# Side-chain swaps in a minibinder against a DUF5666 protein

The target was a DUF5666 domain-containing protein from Pseudomonadota.

Target sequence: MKTRLHLSLAGFALAAVGAGFSIPSLAHHAFAAEFDSSKPLVIQGAVTKVRLVNPHSWIYLDVKNRDGSVTNWGFEFGTPSSLKASGLTRADVAVGTKVKIAGFRAKNGGAFGYAGALALPDGRKIKTGGAPDAPTPSF

Starting binder: MTIRERFEELLRENLANSPDTLEAALLILEVLRDYLLSKAGSEEAKAEVRRLYEEFKRRIEEYYAAQ

The two are predicted to dock like this:
């Protein structure tokens, strides 16, 4: 059963020769390589920086911890075009905006994650993930 | 680890920053419920997740009512 799925990987390697031409799609599926779907994260903070770039954008938040200290968190989210299609404008995430993120933590720990959804102060909830292999958290 | 222990672990991790309002705390609980439902492998596991959600919702509501 599971071992047979593992063993058929050798036969699948011959088929993967054709799949090699889909390298950009495989790179976009890197969610499982960098983020941990067993570690859901719901977090809120004030935006400190936004980088709208391909193949995926970044948003950074100052998150106040229970002890009063502040940790700056970084989150990967979608491409500029996918975020625009979801209704997100640059003004919606201006520095200082308080937002909530539902997503997943990075595998290697630290203050990094994947932002699957963003909740804005005006009540809008935006799907922000760009990785097709990522689970879709919802607000 | 039991479903209860897992749910409690996720709650501790995600409520550590103590949301200001009941509504914010319940939003976190709902996201974690939906996550655990998506990972549940049986109807029995899903039923346990839903039962725990209602238990934790009640406790969260009582906490904020007492503030």
């Amino acid at each position: 059963m599971k071992t047979r799925l593992h063993l058929s990987l050798a036969g699948f390697a011959l088929a993967a020769v054709g799949a090699g031409f889909s390298i950009p799609s495989l790179a976009h599926h890197a969610f499982a390589a960098e983020f941990d779907s067993s570690k859901p994260l719901v977090i809120q903070g004030a935006v400190t920086k936004v980088r709208l770039v391909n193949p995926h954008s970044w948003i950074y938040l100052d998150v106040k911890n229970r002890d009063g200290s502040v940790t700056n968190w970084g989150f990967e989210f979608g491409t500029p075009s996918s975020l625009k299609a979801s209704g997100l404008t640059r003004a919606d995430v201006a520095v200082g905006t308080k937002v909530k993120i539902a997503g997943f933590r990075a595998k290697n720990g630290g203050a990094f994650g994947y932002a699957g959804a963003l909740a804005l102060p005006d009540g809008r909830k935006i799907k922000t993930g760009g990785a097709p292999d990522a689970p879709t958290p919802s607000f | 680890m039991t479903i209860r222990e897992r749910f409690e672990e996720l709650l501790r991790e995600n409520l550590a920053n103590s949301p200001d309002t009941l509504e914010a705390a319940l939003l976190i609980l709902e996201v974690l419920r939906d996550y655990l439902l998506s990972k549940a492998g049986s109807e029995e596991a899903k039923a346990e997740v839903r039962r725990l959600y209602e238990e934790f919702k009640r406790r969260i509501e009582e906490y904020y009512a007492a503030q």

All structures and outcomes came from comparing computed complexes, and none was measured.

## 1. A16->R and Y35->E

Binder A16, in helix 1, grazed target R66. Binder Y35, in helix 2, hydrogen-bonded to the target's S37 backbone and lay against P40 and F104. The mutant was flagged as probably far looser than the parent sequence. No reliable pose emerged. Glutamate may have been a poor substitute for an aromatic ring, or the added arginine may have repelled target R66.

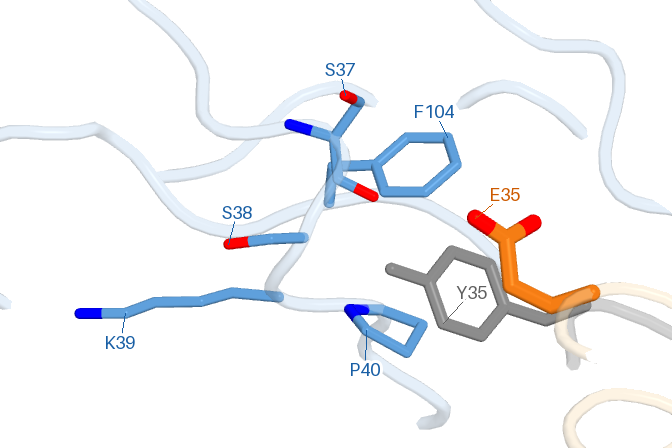
Y35->E overlaid on the parent pose near target S37, P40 and F104, with the old side chain gray, the new one orange and target residues blue. Dashes in these pictures mark polar contacts in a single prediction; some don't hold up in repeat predictions, and the text doesn't count them.

## 2. I28->F and V31->E

In binder helix 2, I28 touched target V42, and V31 nestled against target V42, A102 and F139. This form was predicted to perform much worse than the parent sequence. Its placement was uncertain. Burying a charge among nonpolar residues was probably costly, and the larger ring may have added crowding.

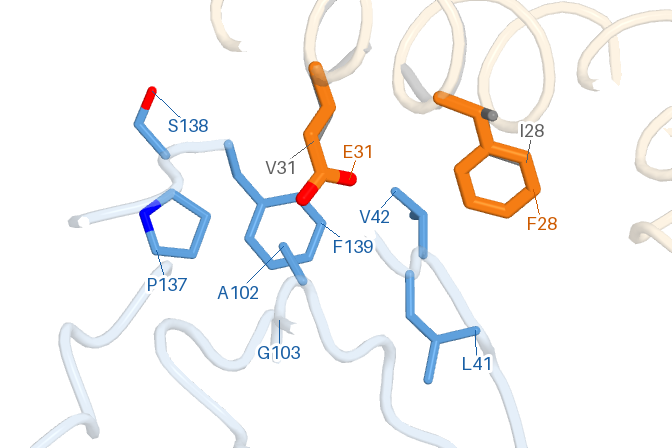
I28->F and V31->E overlaid on the parent pose near target V42, A102 and F139.

## 3. A16->E and K39->Q

Binder A16 skimmed target R66, and binder K39, in helix 2, skimmed target S37. Predicted binding after these swaps was stronger, and the mutant became the parent sequence. The pose shifted, but E16 still only brushed target R66 and Q39 had no lasting contact. The contacts did not explain the gain, though a more negative binder may have suited the nearby basic residues.

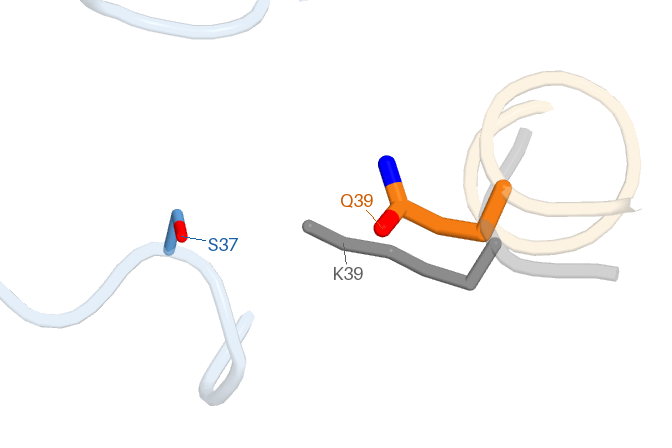
K39->Q beside target S37.

## 4. D20->G and D34->N

Binder D20, in the loop between helices 1 and 2, had no persistent target contact. Binder D34, in helix 2, lightly touched target S138. The computed verdict was strongly destabilizing for binding. The complex could not be modelled with confidence. Neither old residue had much contact to lose, so glycine may have acted by loosening the loop.

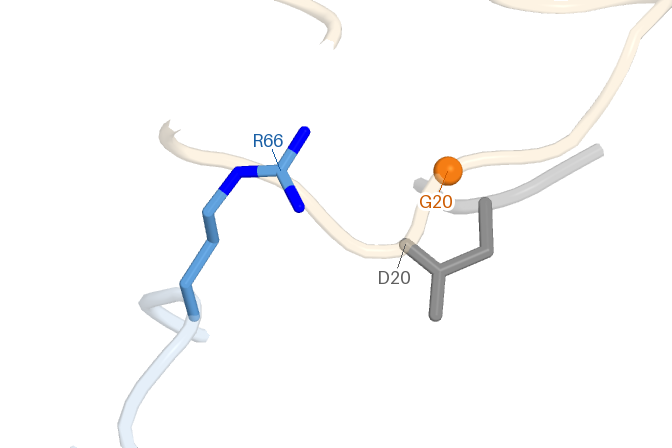
D20->G overlaid on the parent pose near target R66.

## 5. M1->Q and D20->G

Neither the binder's N-terminal M1 nor its loop residue D20 engaged the target steadily. The pair was predicted to reduce affinity sharply. No dependable pose was found. The recurrence of D20->G pointed to the loop, where aspartate may have helped to set the start of helix 2.

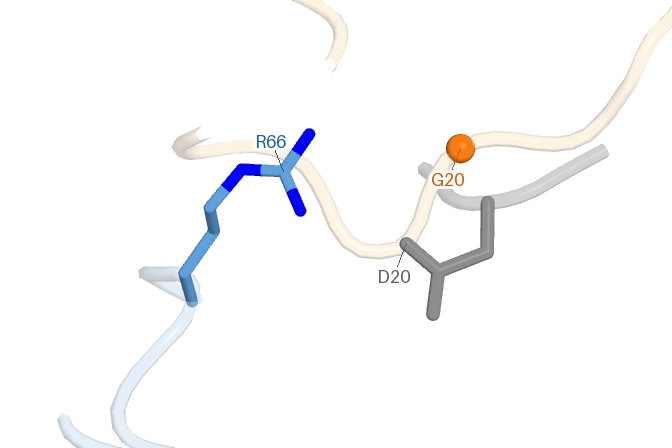
D20->G overlaid on the parent pose, with target R66 drawn.

## 6. D20->G and A24->S

Binder A24, early in helix 2, lacked a steady target contact, as did D20. This mutant was marked as probably much looser than the parent sequence. Its binding mode was unresolved. Glycine at 20 had now fared badly with three different partners, making it the likeliest cause.

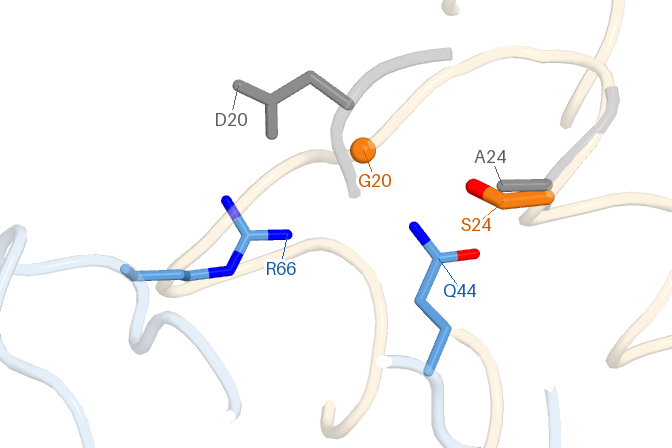
D20->G and A24->S overlaid on the parent pose near target Q44 and R66.

## 7. N14->K and N17->D

In binder helix 1, N14 hydrogen-bonded to the backbone of target P40 and V42, while N17 had no regular contact. The modelled mutant performed far worse than the parent sequence. It found no convincing position. Lysine probably could not reproduce the short amide's pairing with the target strand, although N17->D may also have contributed.

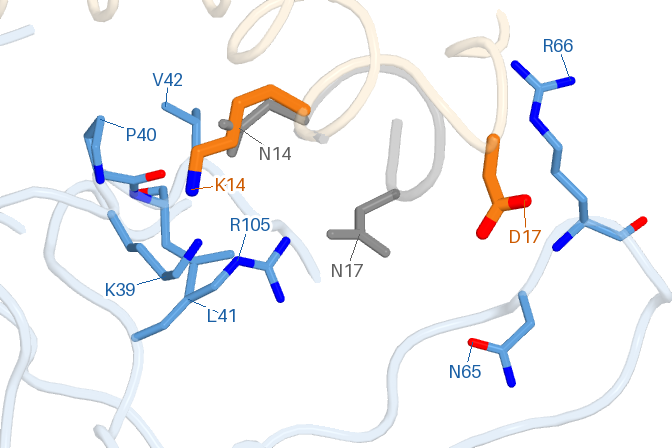
N14->K and N17->D overlaid on the parent pose near target P40, V42 and R66.

## 8. A24->S and D34->N

In binder helix 2, A24 made no steady contact and D34 only grazed target S138. Binding after these swaps was predicted to be much stronger, and the mutant became the parent sequence.

S24 hydrogen-bonded to target Q44, and N34 to the target's S138 backbone. The pose shifted, bringing binder E16 and S18 into backbone-to-backbone hydrogen bonds with target R66, and binder D20 against that arginine. New hydrogen-bond donors at separate points on the helix may have settled the binder into a closer fit, though neither swap could be credited alone. Their earlier showings had probably been masked by D20->G.

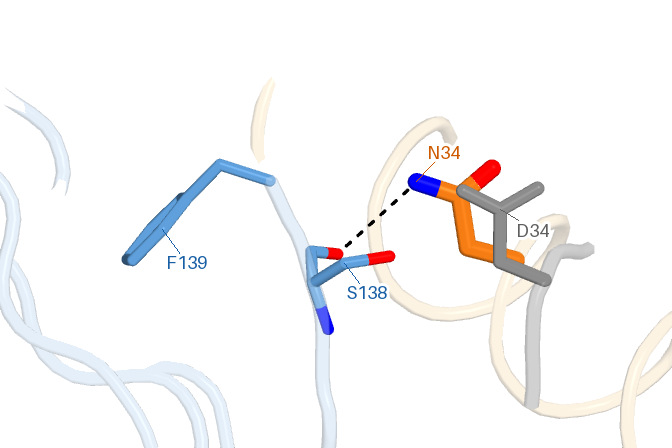
D34->N beside target S138 and F139.

## 9. N17->D and Y35->T

Binder N17 now rested on target I43. Binder Y35 bonded to the target's S37 backbone and covered P40 and F104. The swaps were computed to be heavily destabilizing for binding. No trustworthy pose resulted. Threonine kept a hydroxyl but probably lacked tyrosine's reach, while aspartate would have put a charge beside nonpolar target I43.

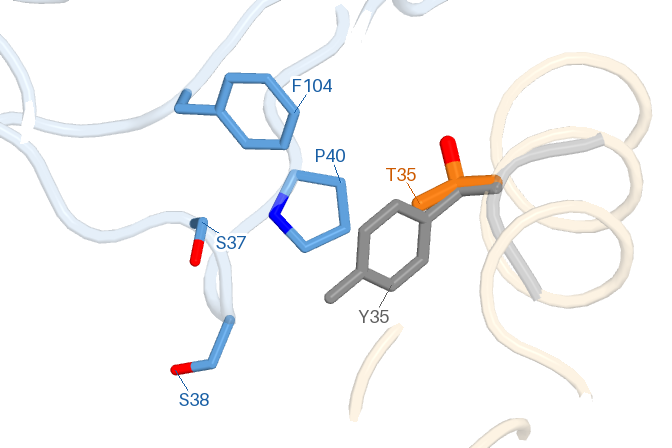
Y35->T overlaid on the parent pose near target S37, P40 and F104.

## 10. N14->I and L15->Y

Binder N14 bonded to the backbone of target P40 and V42, and its helix 1 neighbor L15 brushed target R66. A large loss of affinity was predicted. The binder could not be placed reliably. Isoleucine's inability to form side-chain hydrogen bonds was a plausible cause, though tyrosine's bulk was not ruled out.

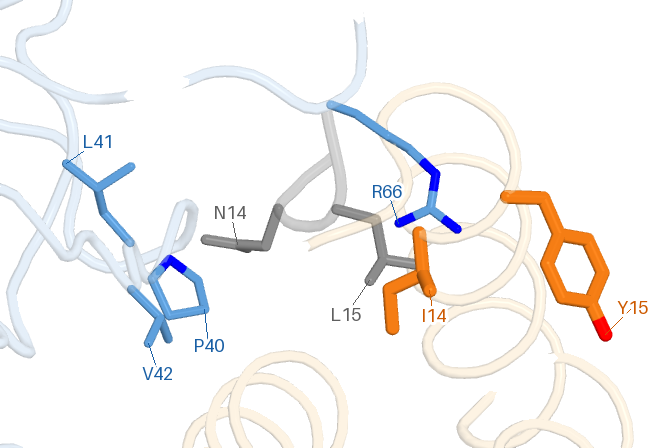
N14->I and L15->Y overlaid on the parent pose near target P40, V42 and R66.

## 11. L15->A and N34->G

Binder L15 had marginal contact with target R66, and binder N34 bonded to the target's S138 backbone. The mutant was flagged as probably indistinguishable from the parent sequence, which was retained. A15 still grazed target R66, while G34 lost steady contact. Binder N14 gained packing against target V42, and binder Y64, in helix 3, lost a hydrogen bond to target R66. The bond from N34 therefore seemed dispensable, unless other changes compensated.

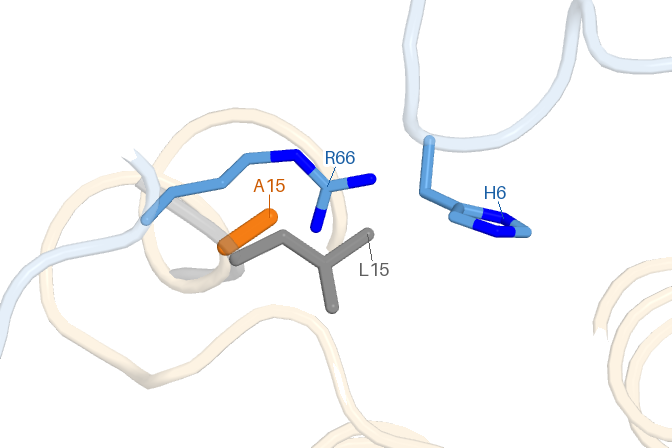
L15->A near target H6 and R66, with the parent binder overlaid on the new pose.

## 12. L15->V and D20->N

Binder L15 just reached target R66, while binder D20 lay against it and formed a salt bridge. This form was expected to perform far worse than the parent sequence. The model gave no firm pose. Since position 15 had tolerated alanine, losing the charge at 20 was the stronger suspect, although beta-branched valine may also have strained the helix.

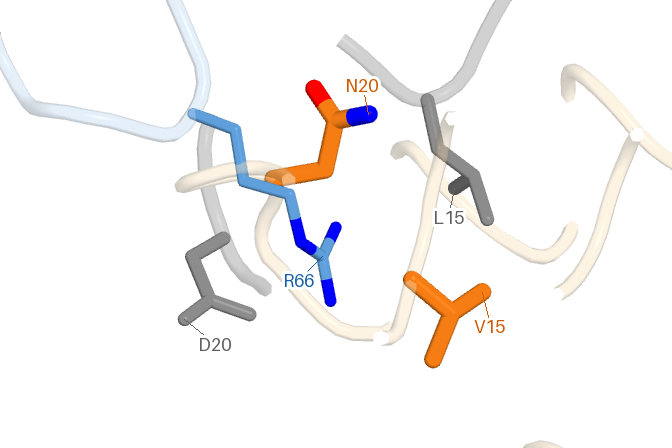
L15->V and D20->N overlaid on the parent pose near target R66.

## 13. R6->Q and I28->D

Binder R6, in helix 1, hydrogen-bonded to the target's S38 backbone, and binder I28 leaned on target V42. Predicted binding after these swaps was much weaker. The docking was uncertain. Glutamine may have been too short to reach target S38, and aspartate would have pressed a charge against nonpolar V42.

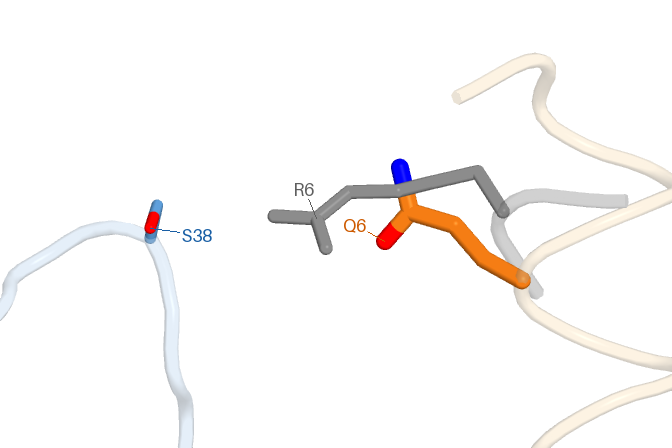
R6->Q overlaid on the parent pose near target S38.

## 14. N14->V and N17->D

Binder N14 held the backbone of target P40 and V42, and binder N17 touched target I43. The modelled verdict was severely destabilizing for binding. No credible pose appeared. Like lysine and isoleucine, valine lacked the amide that probably anchored position 14. However, every mutant carrying N17->D had also fared badly, so the effects could not be separated.

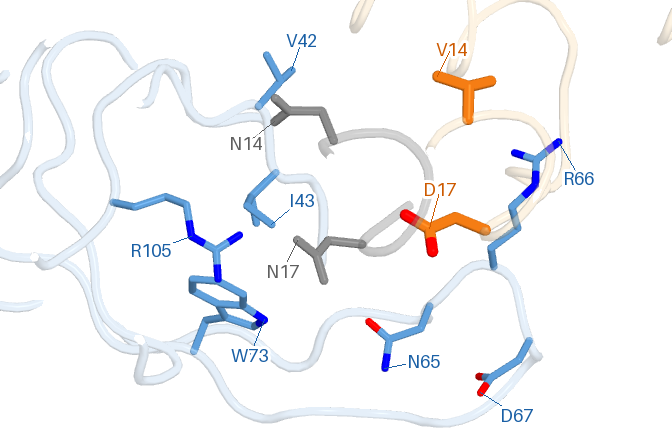
N14->V and N17->D overlaid on the parent pose near target V42, I43 and R66.

## 15. N34->D and Y35->W

Binder N34 bonded to the target's S138 backbone. Binder Y35 bonded to the target's S37 backbone and contacted P40 and F104. The pair was predicted to lower affinity greatly. The binder's position was left undetermined. Earlier parents had docked with D34, so suspicion fell on tryptophan, which was bulkier than tyrosine and lacked its hydroxyl.

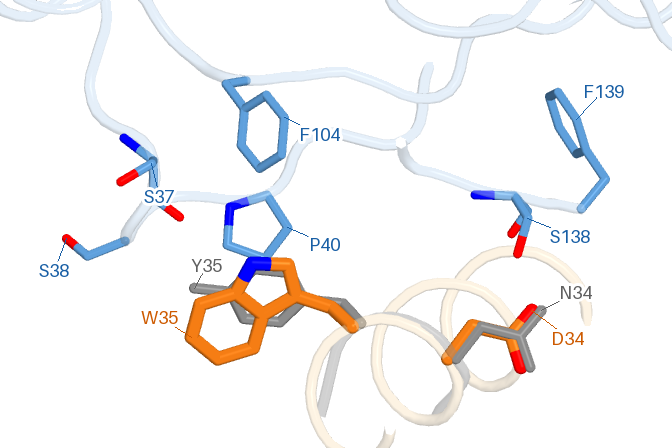
N34->D and Y35->W overlaid on the parent pose near target S37, P40, F104 and S138.

## 16. I28->F and V31->M

Binder I28 sat against target V42, and binder V31 against target V42 and F139. The mutant was marked as probably far looser than the parent sequence.

In a shifted pose, F28 touched target L41 and V42, and M31 touched target P40, L41 and V42. Binder E9 and E23 gained salt bridges with target K39 and K100, respectively. However, binder L27 left target F139, binder L32 left target P40, and the bond from binder N34 to target S138 disappeared. The larger side chains probably displaced helix 2, at a cost the salt bridges did not repay.

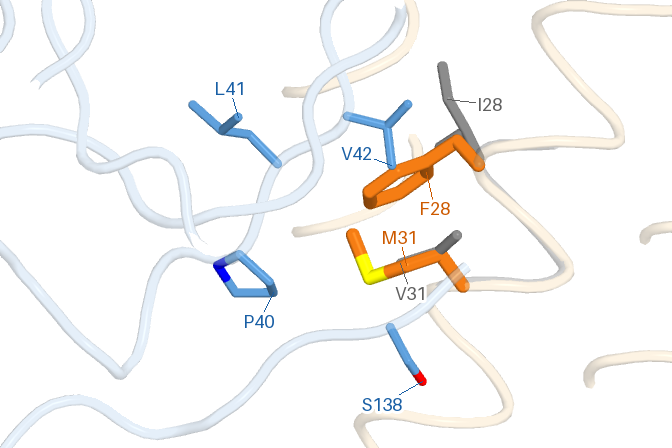
I28->F and V31->M near target P40, L41 and V42, with the parent binder overlaid on the new pose.

## Final design

Mutant 8 was the best design, with a confidently modelled interface and much stronger predicted binding than the starting binder. It carried A16->E, A24->S, D34->N and K39->Q.

Final binder: MTIRERFEELLRENLENSPDTLESALLILEVLRNYLLSQAGSEEAKAEVRRLYEEFKRRIEEYYAAQ

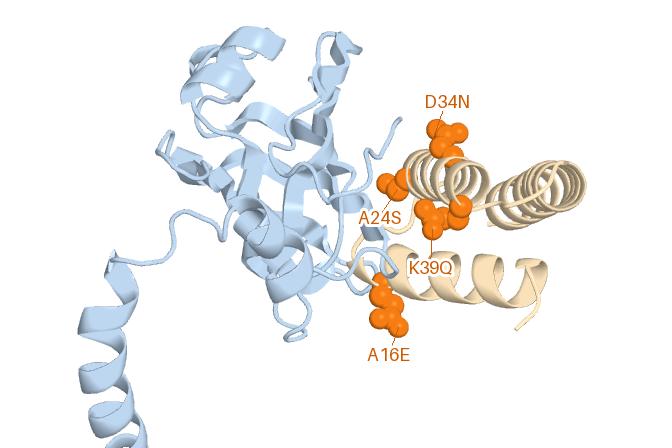
The final complex, with the target pale blue, the binder pale orange and side chains that differ from the start as orange spheres.

## What the target wanted

The predictions favored a compact nonpolar face, with binder L10, L27, I28, V31 and L32 covering target P40, V42 and F139. Around it, they favored an amide at binder 14 for the target's strand backbone, and tyrosine at 35 for target S37, P40 and F104. The best model also placed binder R6 at the target's S38 backbone, neutral N17 against target I43 and a small hydroxyl at 24 beside target Q44. Aspartate at binder 20 was preferred, probably both for the loop's shape and for its pairing with target R66.

Binder positions 15 and 34 tolerated smaller residues. The predictions argued against charge or extra bulk at 28 and 31, aspartate at 17, and replacing N14, D20 or Y35. Because every swap was made in a pair, these individual preferences remained inferences.